The target was acyl carrier protein from Gammaproteobacteria, the small protein that carries growing acyl chains during fatty acid synthesis. The site was an acidic surface of helices and loops, with an arginine and a hydrophobic patch among its carboxylates, and the binder was an antibody Fv. All structures and binding effects described here were predicted by computation, and none was measured.

Target sequence: MDTKQLRELILTELCNIAPEIEKDEVPDDQDFREALELDSMDFLSLVIAVSQQTKVNIPEVDYPKVLTLNDMINYINNN

Starting Fv: VH: QVQLVQSGAEVKKPGASVKVSCKASGYTFINYWIHWVRQAPGQGLEWMGYIDPMLNITKYAQNFQDRVTMTRDTSISTAYMELSRLRSDDTAVYYCARASEESKLDILGYWGQGTTVTVSS VL: DIVMSQSPSSLSASVGDRVTITCKSSQSLYFSIKNANFLAWYQQKPGKSPKLLIYWASNRASGVPDRFSGSGSGTDFTLTISSLQPEDFATYYCQQHQSGVTFGQGTKLEIK

The predicted pose of the binder on its target:
Amino acid sequence: MDTKQLRELILTELCNIAPEIEKDEVPDDQDFREALELDSMDFLSLVIAVSQQTKVNIPEVDYPKVLTLNDMINYINNN
Amino acid sequence: QVQLVQSGAEVKKPGASVKVSCKASGYTFINYWIHWVRQAPGQGLEWMGYIDPMLNITKYAQNFQDRVTMTRDTSISTAYMELSRLRSDDTAVYYCARASEESKLDILGYWGQGTTVTVSS
Amino acid sequence: DIVMSQSPSSLSASVGDRVTITCKSSQSLYFSIKNANFLAWYQQKPGKSPKLLIYWASNRASGVPDRFSGSGSGTDFTLTISSLQPEDFATYYCQQHQSGVTFGQGTKLEIK
């Protein structure tokens, strides 16, 4: 999946989970949880949704590797 | 009532490690981040890091990255901070703090009583 | 890292005075979704744990007297005590929480 498609997928899922968030407000390299005040359940929901739609498994031990938009894109593209 | 009760004072030699516990009560432990903050004698507050106890995700301040480990045991609602390779300038009061209800993350609404760690030769 | 600078480092005042303490961040702390600035203020008395006073720059925490108020936006923030009481002599810290946590160096408020 190219980077633009994957970015749009992640942003769409994020807005589905937290409808108050606008796609252009999501930072590229800041931790989602801190920057967006995204709680642990919402972050988990995002990881699960992205994992399901990309068919890339993201185990709990790897959650620290997917905390930013760019980190999540890179994780998916390299796994 | 929300309470954070920390383990007792410690005296350590340089090069040793210390592990401070923070037992939480009065709320659902995994729903709030636990932060660790220290204060050397006569100095200001220095953030060390946090743990998200639900997801077991940690973030450490850069100055502590290679020496600190933060863990938790959800079965006993307890967070831990371990600092290794102690130096005399690690002498401080170490606090745990829970996030406030408003964010659940990083506004520090509740504080433990502090644990004094003294590092001396 | 976001640097937090407080001014003044110390300050002497009398009971009944109006006191202002300032805090400046190296980056904007404003978050448009919450319409909030990720800035908190804490009070610490000698030998005691810190106590949250103000969150999101201007919201008083539960149980905090209304003589304490916070203001500011972006990079420049102020804590005001409108009529100083004997119990307000303490050290005050600002804190950002936009990216990790950083405290200001503290402002010691002493009796004149």

Antibody residues carry the prefix H: or L: for the heavy or light chain, and target residues have no prefix. Numbering is sequential along each chain.

In the starting model, CDR-H2 lay against the hydrophobic patch of Met41, Phe43, Leu44, Tyr63 and Leu67. Heavy-chain aromatics met Arg33 and Glu34, CDR-H3 approached Glu37, and CDR-L1 reached Glu20, Ile21, Glu25 and the stretch from Ala35 to Glu37. Each step made one change to the incumbent, the best design so far, and was judged against it.

## Step 1: H:Leu105Phe

H:Leu105 in CDR-H3 rested against Glu37. Replacing it with phenylalanine was predicted to weaken binding greatly, and leucine stayed. The variant gave no reliable model of the complex, so its contacts could not be read. A rigid ring may have been too bulky for the space.

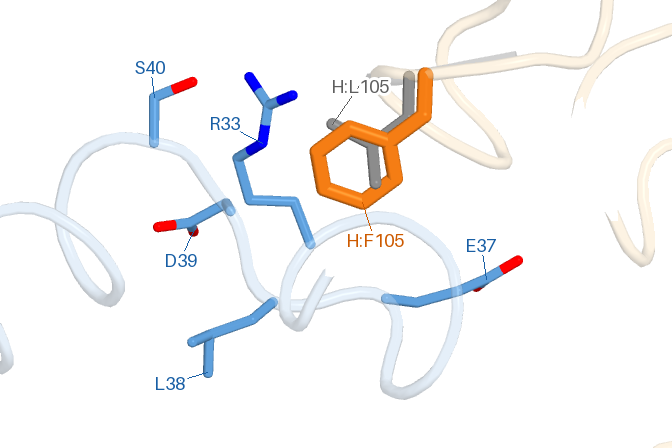
H:Leu105Phe is shown near Arg33, Glu37 and Asp39, with the old side chain gray, the new one orange and target residues blue. Each close-up shows one of several predicted models, with close polar atoms joined by dashes; the discussion ignores those that don't recur across predictions.

## Step 2: H:Leu55Ile

Isoleucine replaced H:Leu55, a CDR-H2 residue that touched Ser40, Phe43, Leu44 and Tyr63. The change was predicted to weaken binding and was dropped. Isoleucine kept Phe43 and Tyr63 but lost the other two, probably because branching nearer the backbone altered its reach. A new salt bridge from H:Asp52 to Arg33 and a contact between L:Phe31 and Glu37 did not compensate.

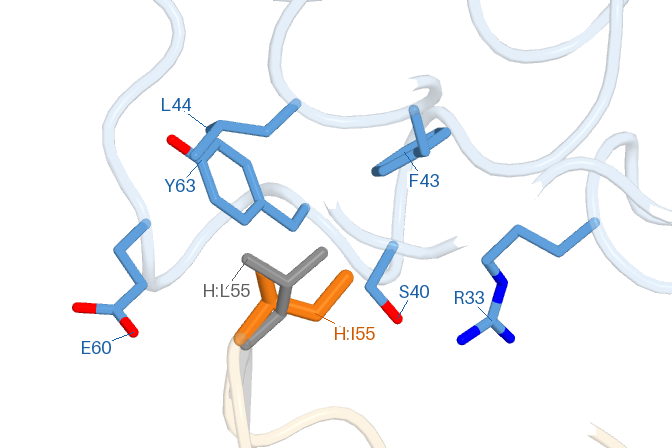
H:Leu55Ile is shown with Ser40, Phe43, Leu44 and Tyr63.

## Step 3: L:Tyr30Phe

This change removed the hydroxyl from L:Tyr30, a CDR-L1 residue with no lasting target contact. Predicted binding was about the same, so the incumbent stood. Phenylalanine did not engage the target either, suggesting that the hydroxyl mattered little to the interface.

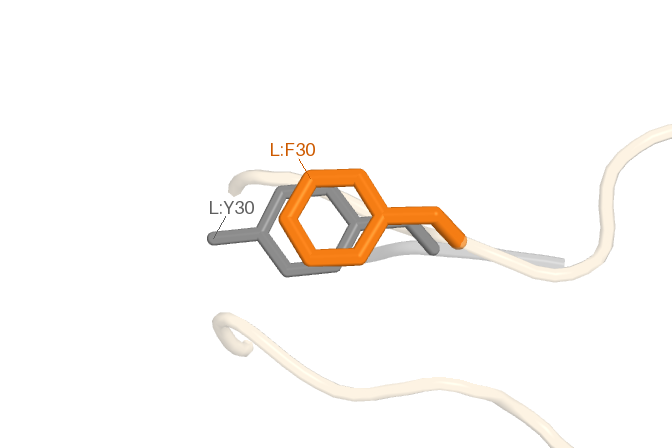
L:Tyr30Phe is shown with no target residue close enough to draw.

## Step 4: H:Trp33His

In CDR-H1, H:Trp33 lay against Arg33 and Glu34. Histidine in its place was predicted to weaken binding severely and was rejected. No dependable binding pose emerged. The broad indole presumably offered those long, charged side chains a surface that the smaller, more polar imidazole could not match.

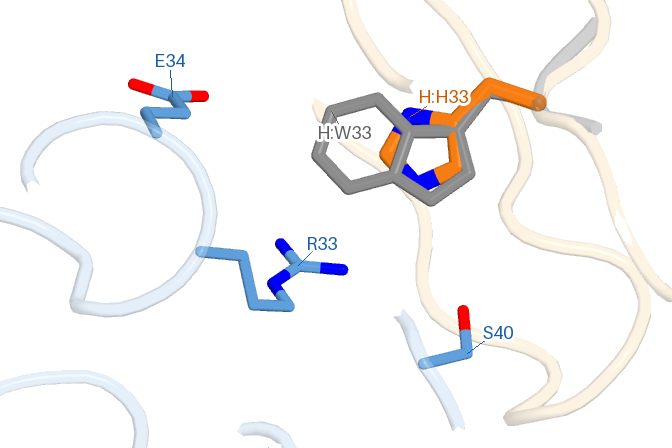
H:Trp33His appears beside Arg33, Glu34 and Ser40.

## Step 5: H:Ile57Leu

H:Ile57 in CDR-H2, which contacted Tyr63 and Leu67, became leucine. The swap was predicted to weaken binding, and isoleucine was retained. Leucine kept Tyr63 but traded Leu67 for Arg33 and Pro64, while H:Asp52 gained a salt bridge to Arg33 and H:Lys59 settled against Glu34. Isoleucine's fit to the hydrophobic patch was apparently worth more than these additions.

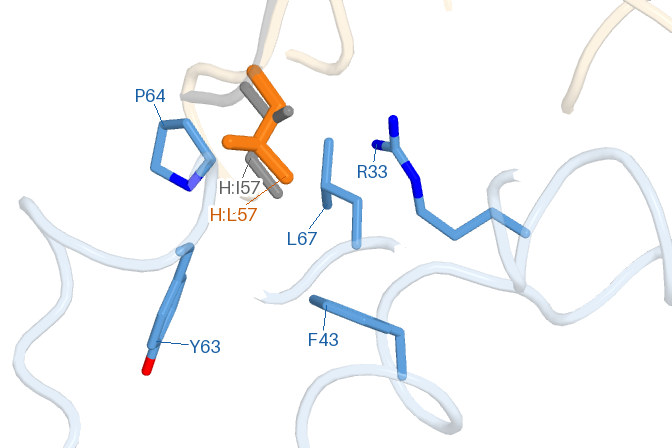
H:Ile57Leu is drawn with Arg33, Tyr63, Pro64 and Leu67.

## Step 6: H:Ser103Arg

Arginine replaced H:Ser103, a CDR-H3 residue that only grazed Glu37. This was predicted to weaken binding sharply, so serine stayed. The complex could not be modelled with confidence, leaving the cause uncertain. A positive charge would ordinarily suit acidic surroundings, but there may have been no room for so long a side chain.

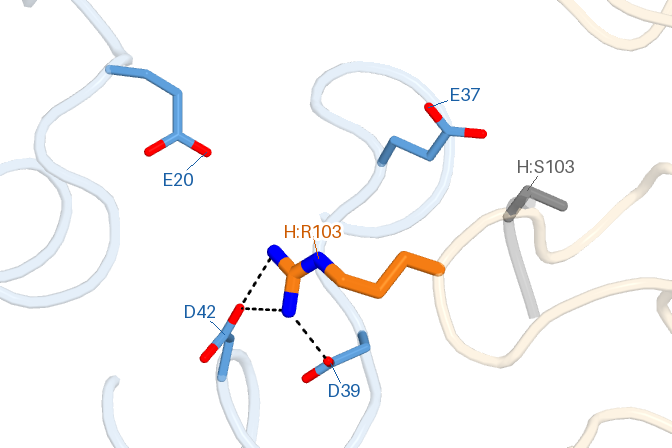
H:Ser103Arg is shown with Glu20, Glu37, Asp39 and Asp42.

## Step 7: H:Ala99Ser

H:Ala99 in CDR-H3 made no consistent contact with the target. Adding a hydroxyl to give serine was predicted to weaken binding, and the change was discarded. Serine also stayed clear of the target, but contacts shifted elsewhere. H:Asp52 and H:Ile57 engaged Arg33 and H:Ser103 hydrogen-bonded to Glu37, while L:Ile33 lost Glu20 and L:Gly100 lost its backbone hydrogen bond to Glu34. The effect was probably indirect, perhaps through the seating of the loop.

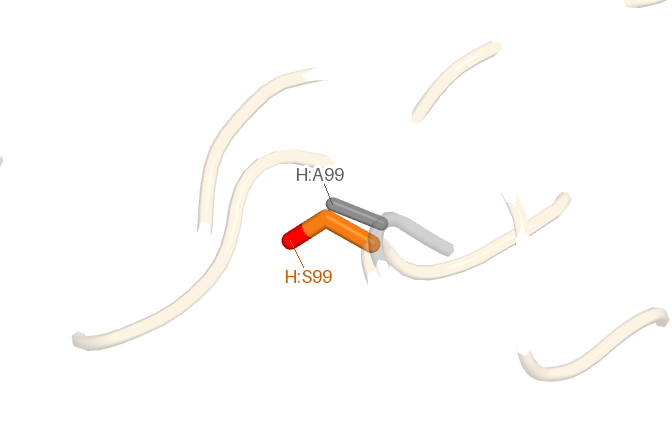
H:Ala99Ser appears without target residues, none being near enough to draw.

## Step 8: H:Tyr50Trp

H:Tyr50 in CDR-H2 hydrogen-bonded to Arg33 and Glu34 and also leaned on Arg33. Tryptophan here was predicted to weaken binding greatly and was not kept. No trustworthy pose was available to inspect, but losing the hydroxyl while enlarging the ring plausibly disrupted both the hydrogen bonds and the packing.

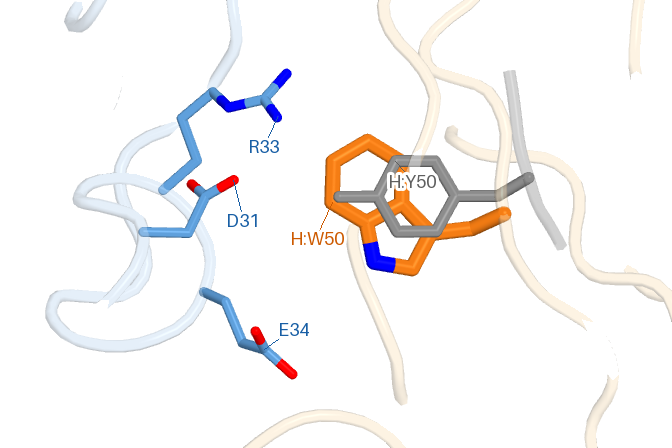
H:Tyr50Trp is drawn beside Asp31, Arg33 and Glu34.

## Step 9: L:Gly100Asn

Asparagine replaced L:Gly100 in CDR-L3, whose backbone hydrogen-bonded to Glu34. The change was predicted to weaken binding, leaving the incumbent in place. The bond disappeared and asparagine merely brushed Glu34, although H:Asp52 and H:Ile57 picked up contacts with Arg33. Glycine likely allowed a close approach or backbone conformation that asparagine hindered.

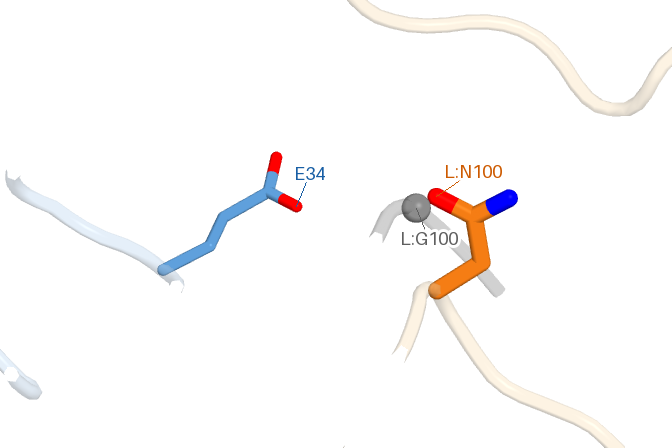
L:Gly100Asn is shown next to Glu34.

## Step 10: H:Leu55Tyr

H:Leu55, still touching Ser40, Phe43, Leu44 and Tyr63, was changed to tyrosine. Predicted binding weakened by a large margin, and leucine remained. The variant could not be placed reliably on the target. Together with the isoleucine result, this suggested a space fitted to leucine's shape, with little room for a phenol ring.

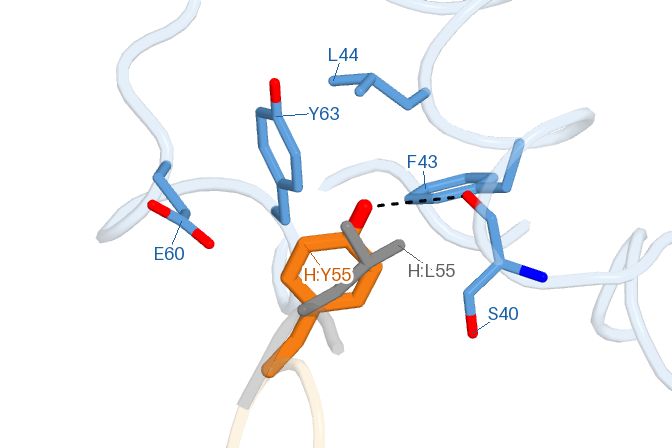
H:Leu55Tyr appears among Ser40, Phe43, Leu44, Glu60 and Tyr63.

## Step 11: L:Phe38Tyr

L:Phe38 in CDR-L1 lay against Glu37. Adding a hydroxyl to give tyrosine was predicted to strengthen binding, and this variant became the incumbent. The ring still met Glu37, and the residue now hydrogen-bonded to the backbone of Ala35. Gaining a polar anchor with the same ring probably explained the benefit, despite the loss of the contact between L:Ile33 and Glu20.

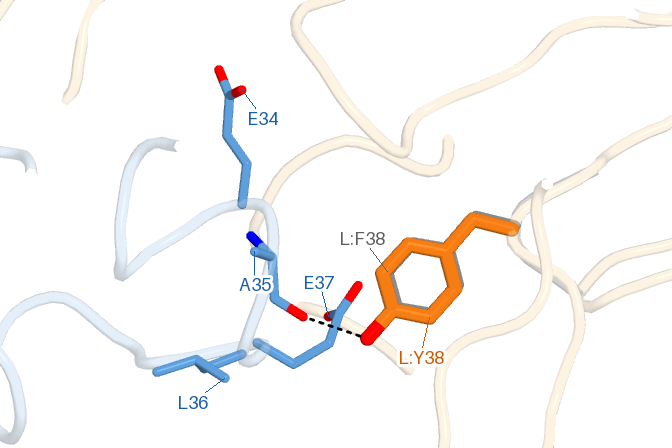
L:Phe38Tyr is drawn with Glu34, Ala35, Leu36 and Glu37.

## Step 12: H:Asp106Met

Methionine replaced H:Asp106 in CDR-H3, whose carboxylate sat near that of Glu37. The change was predicted to strengthen binding and was carried forward with L:Phe38Tyr. Methionine packed against Glu34. Elsewhere, H:Lys59 gained a salt bridge to Asp31 and packing against Glu34, and H:Ser103 hydrogen-bonded to Glu37. Relief of charge repulsion was a likely cause, though this one substitution could not separate it from the added contacts.

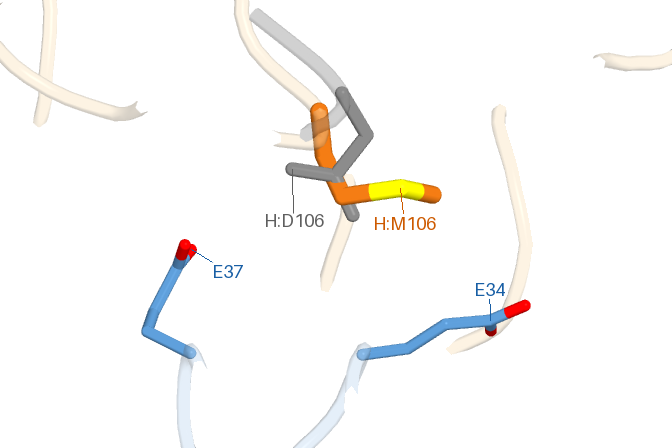
H:Asp106Met is shown with Glu34 and Glu37.

## Step 13: H:Ile57Val

In the new incumbent, H:Ile57 touched Phe43 as well as Tyr63 and Leu67. Shortening it to valine was predicted to weaken binding greatly, so isoleucine stayed. Valine reached only Leu67, and H:Lys59 lost its salt bridge to Asp31 while H:Asp52 gained one to Arg33. Since leucine had also fallen short, the position seemed to need both isoleucine's length and its branching.

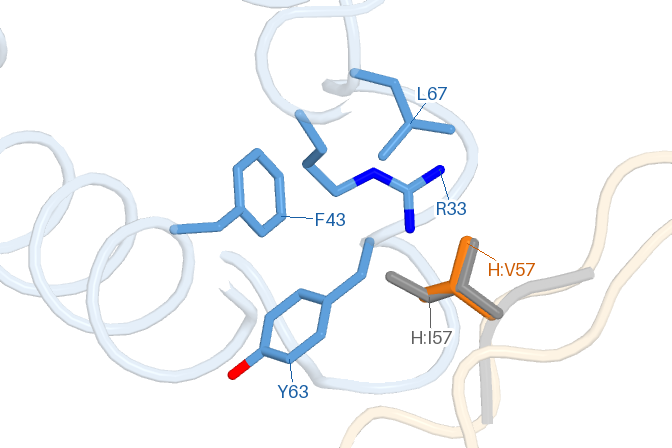
H:Ile57Val appears with Arg33, Phe43, Tyr63 and Leu67.

## Step 14: H:Ile34Met

H:Ile34 in CDR-H1, which had no persistent target contact, became methionine. This left predicted binding essentially unchanged and was not adopted. Methionine found no stable partner on the target either, consistent with a side chain facing into the antibody.

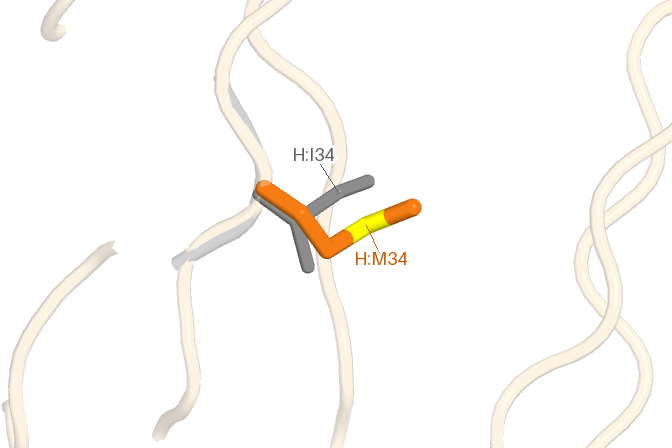
H:Ile34Met is shown with no target residue within drawing distance.

## Step 15: H:Leu55Lys

Lysine was placed at H:Leu55, amid its contacts with Ser40, Phe43, Leu44 and Tyr63. It was predicted to weaken binding severely, and the incumbent held. No convincing complex resulted. Although the target was acidic overall, this patch was largely nonpolar, so lysine probably sacrificed leucine's fit and added the cost of burying a charge.

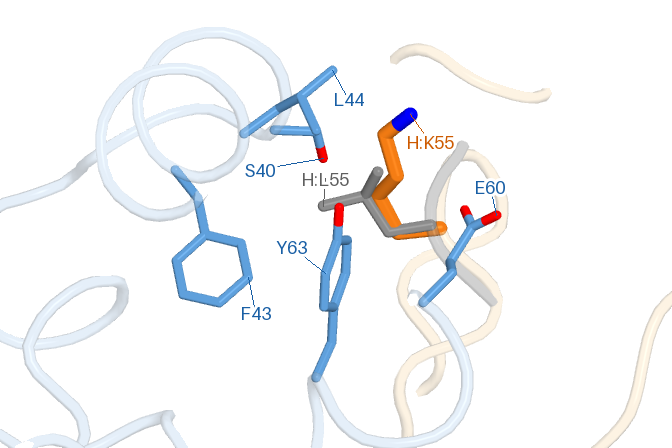
H:Leu55Lys is drawn among Ser40, Phe43, Leu44, Glu60 and Tyr63.

## Step 16: H:Lys59Arg

H:Lys59 in CDR-H2 formed salt bridges with Asp31 and Glu34 and lay along Glu34. Arginine was predicted to leave binding about the same, so lysine was kept. Arginine preserved both interactions with Glu34 but lost Asp31, suggesting that the bridge to Asp31 was not essential.

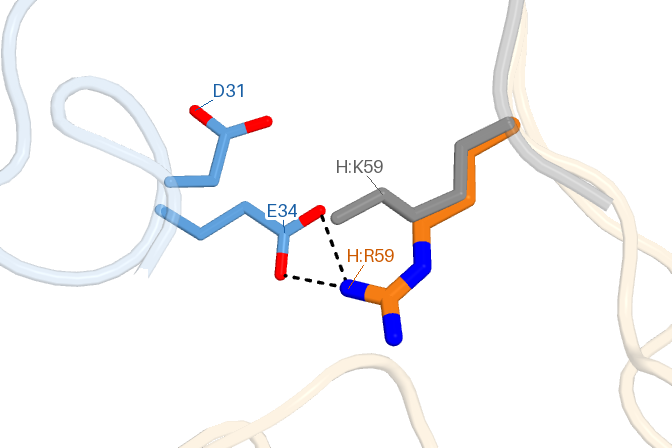
H:Lys59Arg is shown beside Asp31 and Glu34.

## The resulting design

The best design overall combined L:Phe38Tyr/H:Asp106Met. Together these changes were predicted to strengthen binding greatly over the start, and the interface was modelled with confidence.

Final Fv: VH: QVQLVQSGAEVKKPGASVKVSCKASGYTFINYWIHWVRQAPGQGLEWMGYIDPMLNITKYAQNFQDRVTMTRDTSISTAYMELSRLRSDDTAVYYCARASEESKLMILGYWGQGTTVTVSS VL: DIVMSQSPSSLSASVGDRVTITCKSSQSLYFSIKNANYLAWYQQKPGKSPKLLIYWASNRASGVPDRFSGSGSGTDFTLTISSLQPEDFATYYCQQHQSGVTFGQGTKLEIK

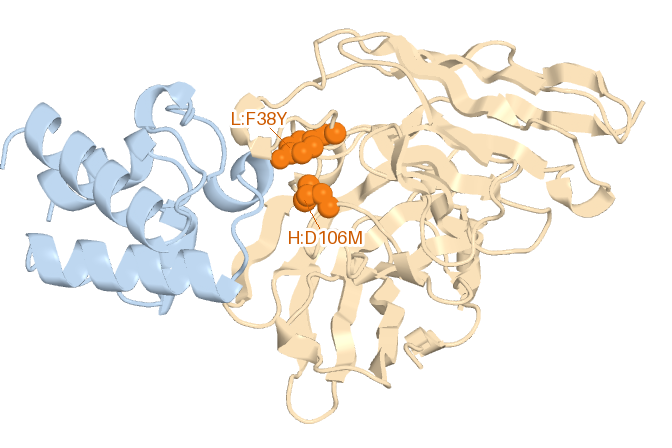
The whole final complex is shown with the target pale blue, the binder pale orange and the side chains of L:Phe38Tyr/H:Asp106Met as orange spheres.

## What this target wanted

At the hydrophobic patch, the predictions favored precisely shaped aliphatic side chains: H:Leu55 against Phe43, Leu44 and Tyr63, and H:Ile57 against Phe43, Tyr63 and Leu67. Around Arg33 and Glu34, they favored the broad ring of H:Trp33, the hydrogen-bonding phenol of H:Tyr50 and the accessible backbone of L:Gly100. Either lysine or arginine served at H:59.

From Ala35 to Glu37, the preferred partners were a tyrosine at L:38 that could reach the target's backbone, a small serine at H:103 and a leucine at H:105. Nearby, an uncharged methionine at H:106 was favored over aspartate.

The predictions argued against placing a carboxylate near Glu37, putting a charge into the hydrophobic patch, and enlarging, trimming or rebranching side chains that already fitted. Nor was an extra contact enough in itself, since every variant that gained the H:Asp52 salt bridge to Arg33 was predicted to bind more weakly. What they favored was keeping the fitted packing intact while removing a like-charge pairing and adding a hydrogen bond within easy reach.